# Minibinder design against a Devosiaceae cupin domain-containing protein

The target is a cupin domain-containing protein from Devosiaceae.

Target sequence: MHITRSQDVAAIETGGREIGGVQTQGEVDFKLLRSGEKVQLVETKMKAGFFHPNHLHPENESIGYLVSGRLEMVIGGQTYIVEPGTCWHHPTGVVHSTRALVDSHAIEVHSPLRADLAR

Starting binder: QLNLTDEEKQILVAGLVHLAKSKGMTADEFIEYLKKKRSKYFDYLEANPKFKEKLKKKIEEAQKQ

In silico complex, binder last:
């Protein structure tokens, strides 16, 4: 089957978890919606106050899109307030962090496939 | 040429350790992996031997967990 409904995907373990080699704070629900041959699509639902501290991915880049909510993102030392309809780029090896200012719903595409998200 | 602050060095080590662990590689396998990929991180490690030894020890520590 070539399509997936988010409601049919189990969330990846998120409570108190280490993401990208660093400990996150607050509540987040991550779903790996699909892994393709070269890209992965992830859905992220963050509660207000969720914080993923500065980290980097040595071999992967991502592009994300904010569906709803408001984020404070630091990417390569620059701070952005992200509103719905905004996309961002986390280049390979670039330090970044994310804070949910309110409950927020985002999607991200990762490439190449992240080894720590393999099914 | 990578010019890294002390904070950035710590973040890079954590990211590289996480990557090696995710791939199931020993420290020596991971260094060879970076070499075969012609990774800029391999070049950095060769130019910074103390950093390379710190990375190798942290990968070995993570594998014992």
């Amino acid at each position: 089957m070539h399509i997936t409904r988010s409601q049919d995907v189990a969330a990846i373990e998120t409570g108190g978890r280490e993401i990208g080699g660093v400990q996150t704070q607050g509540e987040v629900d991550f779903k790996l919606l699909r892994s393709g041959e070269k890209v992965q699509l992830v859905e992220t639902k963050m509660k207000a106050g969720f914080f993923h501290p500065n980290h980097l991915h040595p071999e992967n880049e991502s592009i994300g899109y904010l569906v709803s909510g408001r984020l404070e993102m630091v990417i390569g030392g620059q701070t952005y307030i992200v509103e719905p309809g905004t996309c961002w780029h986390h280049p390979t090896g670039v330090v970044h962090s994310t804070r949910a200012l309110v409950d927020s719903h985002a999607i991200e595409v990762h490439s190449p496939l992240r080894a720590d998200l393999a099914r | 040429q990578l010019n890294l602050t002390d904070e950035e060095k710590q973040i890079l080590v954590a990211g590289l350790v996480h990557l090696a662990k995710s791939k199931g590689m020993t420290a020596d396998e991971f260094i060879e992996y970076l070499k075969k990929k012609r990774s800029k991180y391999f070049d950095y490690l060769e130019a910074n031997p103390k950093f390379k030894e710190k990375l190798k020890k942290k990968i070995e520590e993570a594998q014992k967990q």

All structures and binding effects described here are predicted by computation, not measured.

## 1. L16M + L19E + Y41E

The model rates this design far less likely to bind than the starting binder, which remains the baseline. All three original side chains rest against target P58, and L19 also touches target E59. The changed binder has no reliable placement, plausibly because charges replace nonpolar cover on the proline and put one carboxylate beside another.

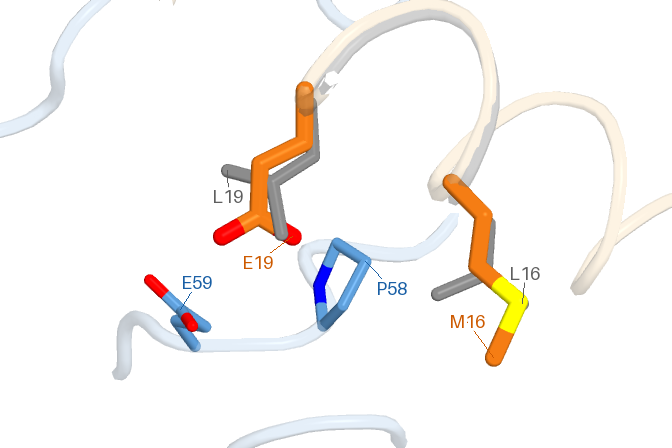
L19E and L16M overlaid on the earlier pose near P58 and E59, with old side chains gray, new ones orange and target residues blue. These views use one predicted model apiece and draw its polar contacts as dashes; only those that persist from model to model count as bonds in the text.

## 2. A14N + G15A + H18Y

Binding becomes more likely by the model, and this is the new baseline. Binder N14 picks up target G21, while A15 settles against target L56 and P58, which glycine only grazed. Y18 keeps histidine's contacts, including the hydrogen bond to target D116, and also reaches target I19. Binder L12 loses target L56. Broader coverage of the glycine-rich loop may help, but no single change can take the credit.

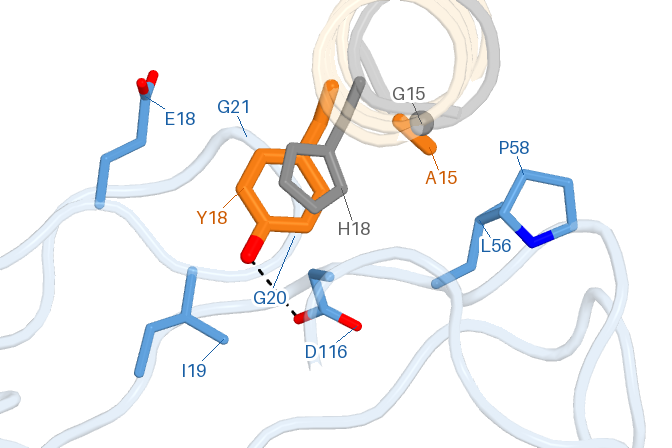
H18Y and G15A beside target I19, G20, G21, L56, P58 and D116.

## 3. Y18S + S22A + K58R

The predicted likelihood of binding is about unchanged, so the baseline stays. Binder S18 only brushes target G20 and G21 and loses the hydrogen bond to D116. A22 lies against target A115 and D116 as serine did, and binder position 58 has no lasting contact. Either the tyrosine is dispensable or another change offsets its loss.

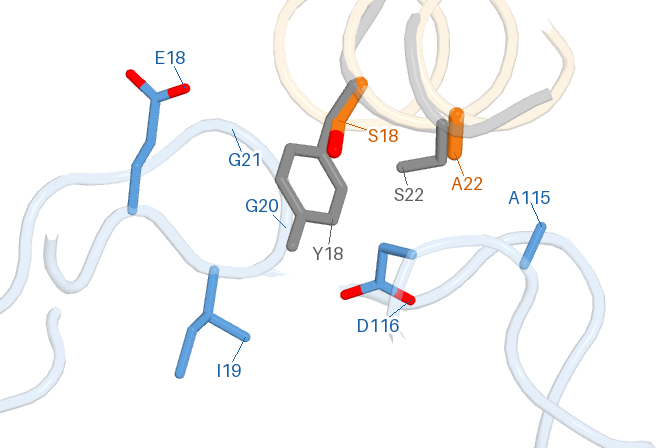
Y18S and S22A near target G20, G21, A115 and D116.

## 4. Y33H + Q63L + K64A

This design is more likely to bind, by the model, and becomes the baseline. On the binder's second helix, H33 touches and hydrogen-bonds to target E59, just as tyrosine did. Positions 63 and 64, on the fourth helix, stay off the interface. The contacts do not explain the gain.

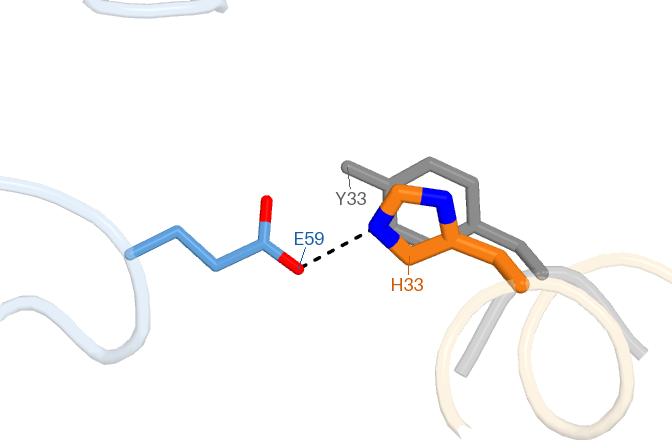
Y33H next to target E59.

## 5. I11K + A15I + Y18W + L34Y

Predicted binding is far less likely, and the changes are dropped. In the baseline, binder I11 sits against target H55, L56 and V95, with A15 close against L56 and P58. Lysine brings charge to a largely nonpolar patch, and the other three changes add bulk. The model finds no convincing complex, so mismatch and crowding are only suspects.

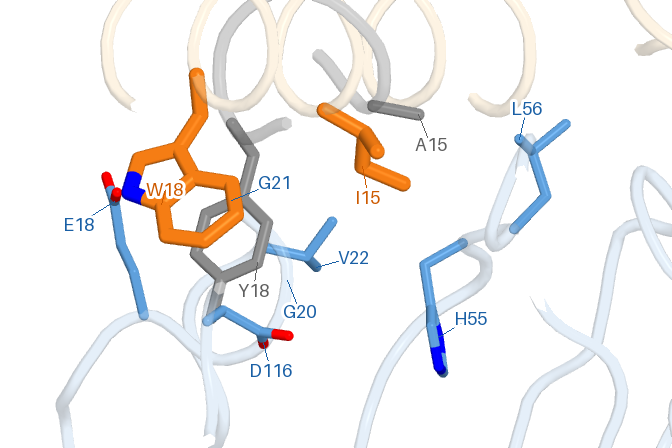
Y18W and A15I near target G20, G21, L56 and D116.

## 6. L16F + K23R + L34A

The model judges this one less likely to bind, and the baseline holds. Binder F16 still touches target P58, R23 preserves the salt bridge to target E59, and A34 gives up a marginal contact there. Binder Y41 leaves P58 for target L56 and G93, hydrogen-bonding to the G93 backbone. Perhaps phenylalanine displaces it, and the new bond does not repay the lost packing.

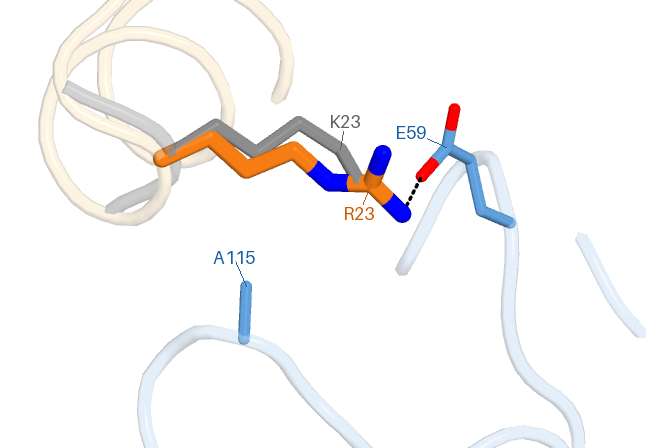
K23R beside target E59 and A115.

## 7. A15Y + Y18F + L19M

By the model, this combination is far less likely to bind, and it is discarded. No dependable binding geometry emerges. Binder position 15 now has a ring where a methyl group met target L56 and P58, an obvious chance for a clash. F18 also lacks a donor for target D116, and flexible methionine replaces the leucine against target P58 and E59.

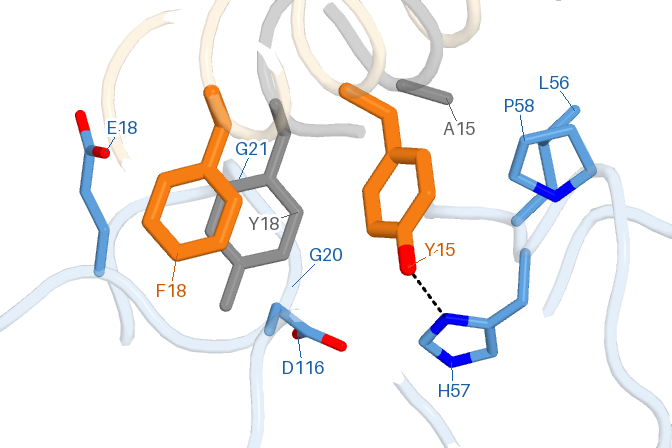
A15Y and Y18F near target G20, G21, L56, P58 and D116.

## 8. N14H + Y18F + L19R

The modelled chance of binding falls steeply, leaving the baseline in place. Binder N14 and Y18 had covered target G21, and L19 had covered target P58. Arginine might seem a natural partner for neighboring target E59, but the complex is too uncertain to show any pairing. Losing leucine's nonpolar fit may matter more than gaining a complementary charge.

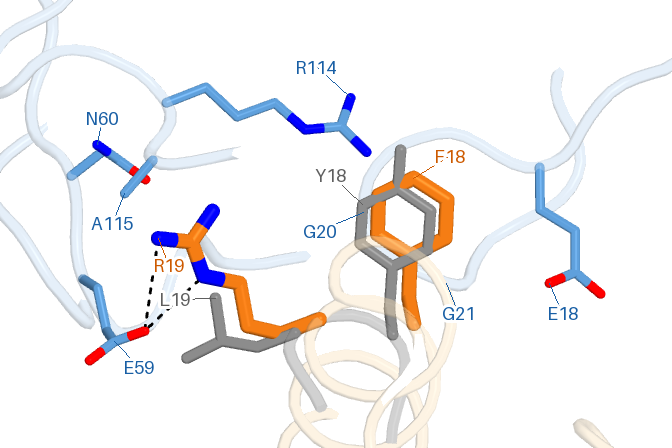
Y18F and L19R near target G20, G21, E59 and A115.

## 9. N14F + A15Q + Y18H + K23E

Here the binder is far less likely to bind, according to the model, and nothing is kept. It cannot be placed with confidence. E23 turns the salt bridge with target E59 into a potential repulsion, F14 adds bulk by target G21, and Q15 may crowd target L56 and P58. Histidine at binder position 18 is a weaker suspect, since the starting design accommodates it.

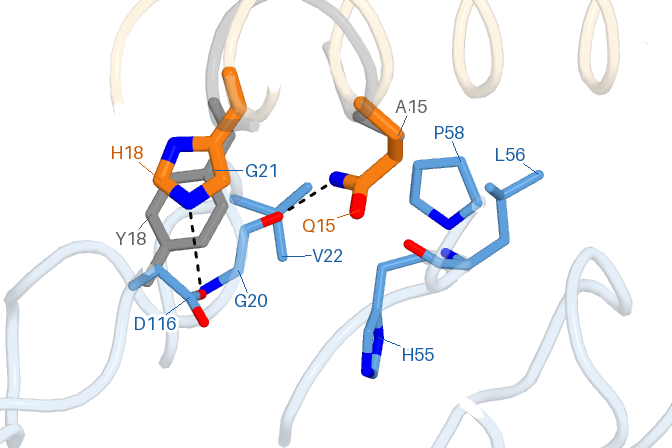
Y18H and A15Q near target G20, G21, L56, P58 and D116.

## 10. Y18H + S22A + H33Y + K57Q

Binding is less likely in the model, so the baseline stands. Binder H18 retains the hydrogen bond to target D116 but no longer reaches target I19. A22 and Y33 keep their predecessors' partners, and position 57 remains off the interface. Two of these changes undo parts of earlier gains, hinting that Y18, H33 or both contribute.

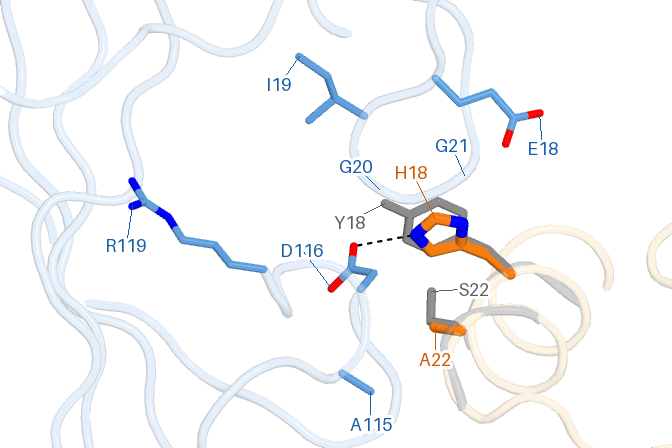
Y18H and S22A beside target I19, G20, G21, A115 and D116.

## 11. N14L + S22H + K23L

The model finds this design about as likely to bind as the baseline, which is retained. Binder L14 still meets target G21, and H22 still meets target A115 and D116. L23 trades the salt bridge with target E59 for contact with A115, while binder L12 regains target L56. The salt bridge therefore seems replaceable, perhaps by this added nonpolar packing.

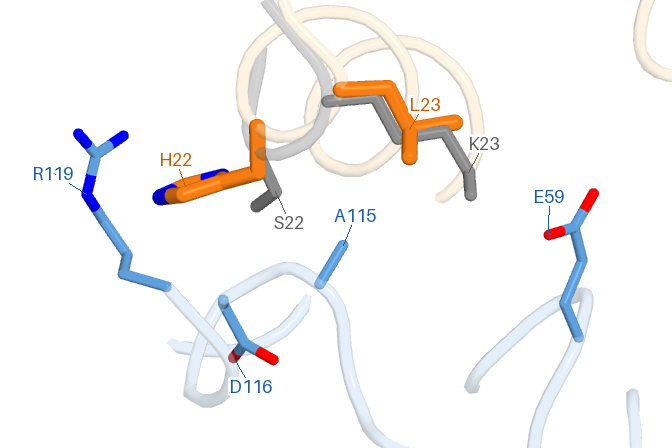
S22H and K23L near target E59, A115 and D116.

## 12. I11M + N14H + Y18E + S22W

These changes make binding far less likely by the model and are set aside. With no credible complex to inspect, the old contacts are the only guide. Glutamate at binder position 18 would face the negative charge of target D116, and W22 may be too large beside it. M11 also gives up the branched shape that met target H55, L56 and V95.

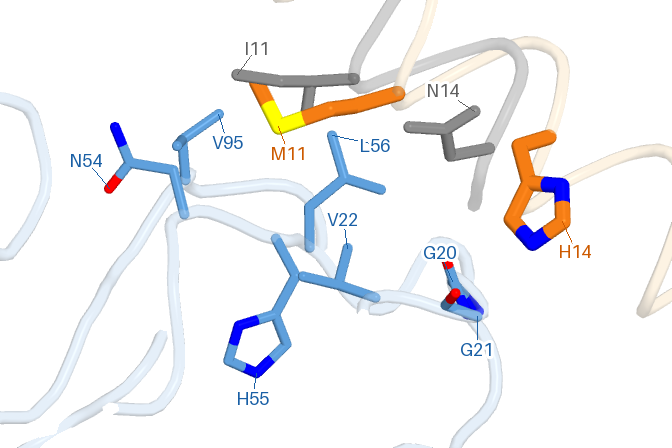
I11M and N14H near target G21, H55, L56 and V95.

## 13. T5N + A15G + S22A + A47E

The model rates this design more likely to bind, and it takes over as the baseline. Back to glycine, binder position 15 only skims target G20, L56 and P58, and binder L12 recovers target L56. A22 keeps serine's contacts with target A115 and D116, while positions 5 and 47 make no lasting ones. Glycine may let the first helix seat better, and alanine generally favors helices, but neither effect is isolated.

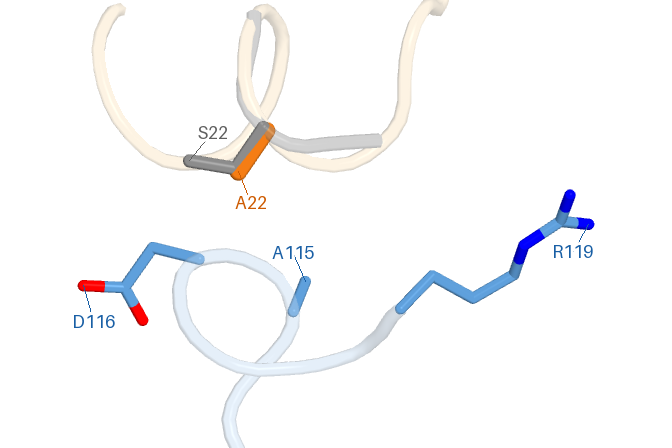
S22A beside target A115, D116 and R119.

## 14. I11F + Y18N + L19V

A large drop in the predicted likelihood of binding leaves the baseline unchanged. Binder F11 keeps target V95 but exchanges H55 and L56 for N54. N18 still hydrogen-bonds to target D116 yet loses I19 and G20, and the shorter V19 no longer reaches target E59. Elsewhere on the binder, L12 and N14 lose their contacts, and K23 leaves its salt bridge for target A115. The whole first helix appears to fit less well.

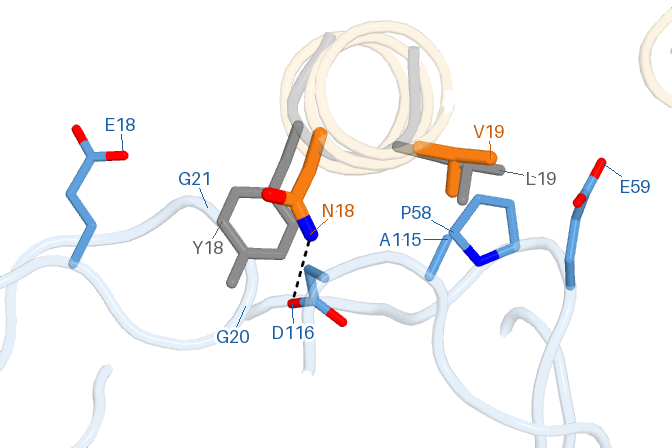
Y18N and L19V near target G20, G21, P58, E59 and D116.

## 15. L12F + G15E + L19F

This design, by the model, is far less likely to bind and is not kept. Its position on the target is unresolved. Rings replace the binder leucines that touched target L56, P58 and E59, and a charged side chain fills glycine's place between them. Overcrowding is a reasonable guess: every design with something larger than alanine at position 15 has fared badly.

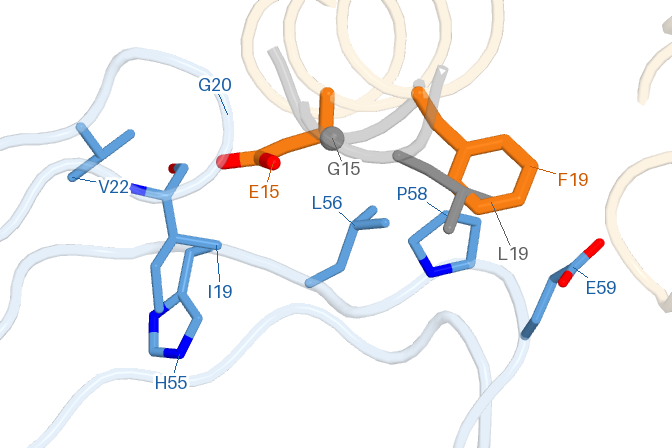
G15E and L19F near target G20, L56, P58 and E59.

## 16. N14Y + L16Y + Y18F

The model makes binding far less likely, and the baseline carries on. No trustworthy arrangement is found. Binder Y14 and Y16 add bulk where smaller residues met target G21 and P58, and F18 cannot hydrogen-bond to target D116. Phenylalanine here has always accompanied a large loss, but S18 also lacks that bond in an even result, so the missing bond alone is an incomplete explanation.

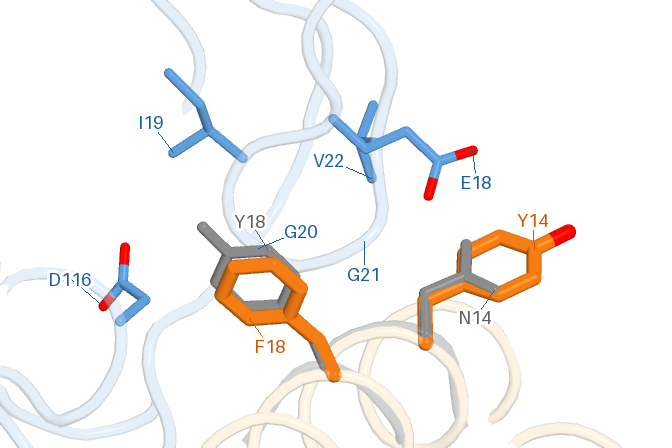
Y18F and N14Y near target I19, G20, G21 and D116.

## 17. I11T + N14A + A22S + H33Y

Binding is predicted to be far less likely, and these changes are dropped. All four binder positions keep their partners, and binder K37 even gains a salt bridge to target E59, so the contacts do not account for the loss. Threonine may cover target L56 and V95 less well than isoleucine, and the other changes reverse parts of earlier gains.

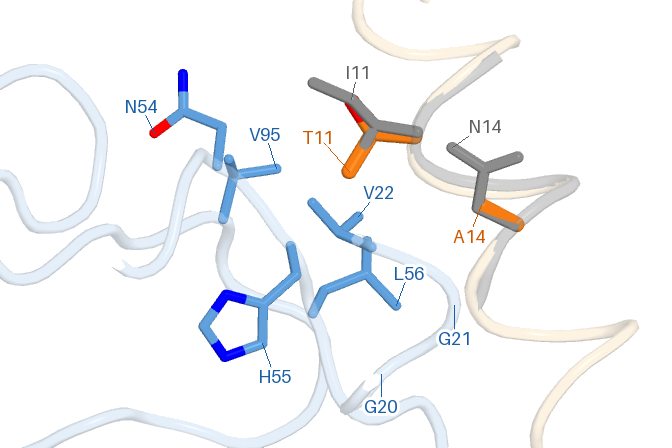
I11T and N14A near target G21, H55, L56 and V95.

## What the predictions favor

Design 13 is the best overall, far more likely to bind than the start by the model, and its interface is predicted with confidence. It carries T5N + A14N + H18Y + S22A + Y33H + A47E + Q63L + K64A.

Final binder: QLNLNDEEKQILVNGLVYLAKAKGMTADEFIEHLKKKRSKYFDYLEENPKFKEKLKKKIEEALAQ

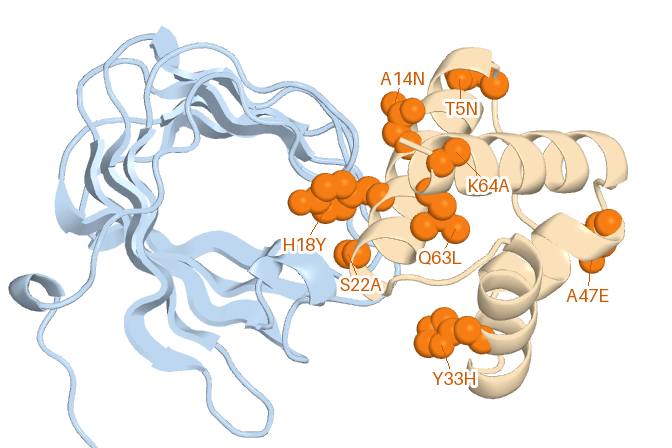
The final complex, with the target pale blue, the binder pale orange and side chains that differ from the start as orange spheres.

The binder's first helix carries most of the interface. The predictions favor aliphatic side chains there: I11 against target H55, L56 and V95, L12 against L56, and L16 and L19 against P58, joined by Y41 from the third helix. Every design that replaces one of these fares worse, although always alongside other changes. Binder position 15 is best kept as glycine or alanine.

Along target I19, G20 and G21, the favored pair is binder N14 and Y18, with the tyrosine hydrogen-bonding to target D116, though leucine and serine respectively are tolerated in some combinations. Binder A22 suits target A115 and D116. Target E59 is met by a hydrogen bond from binder H33 and an apparently replaceable salt bridge from K23.

The predictions argue against bulk at binder position 15, extra rings or charges on the nonpolar face, and acidic side chains facing target E59 or D116.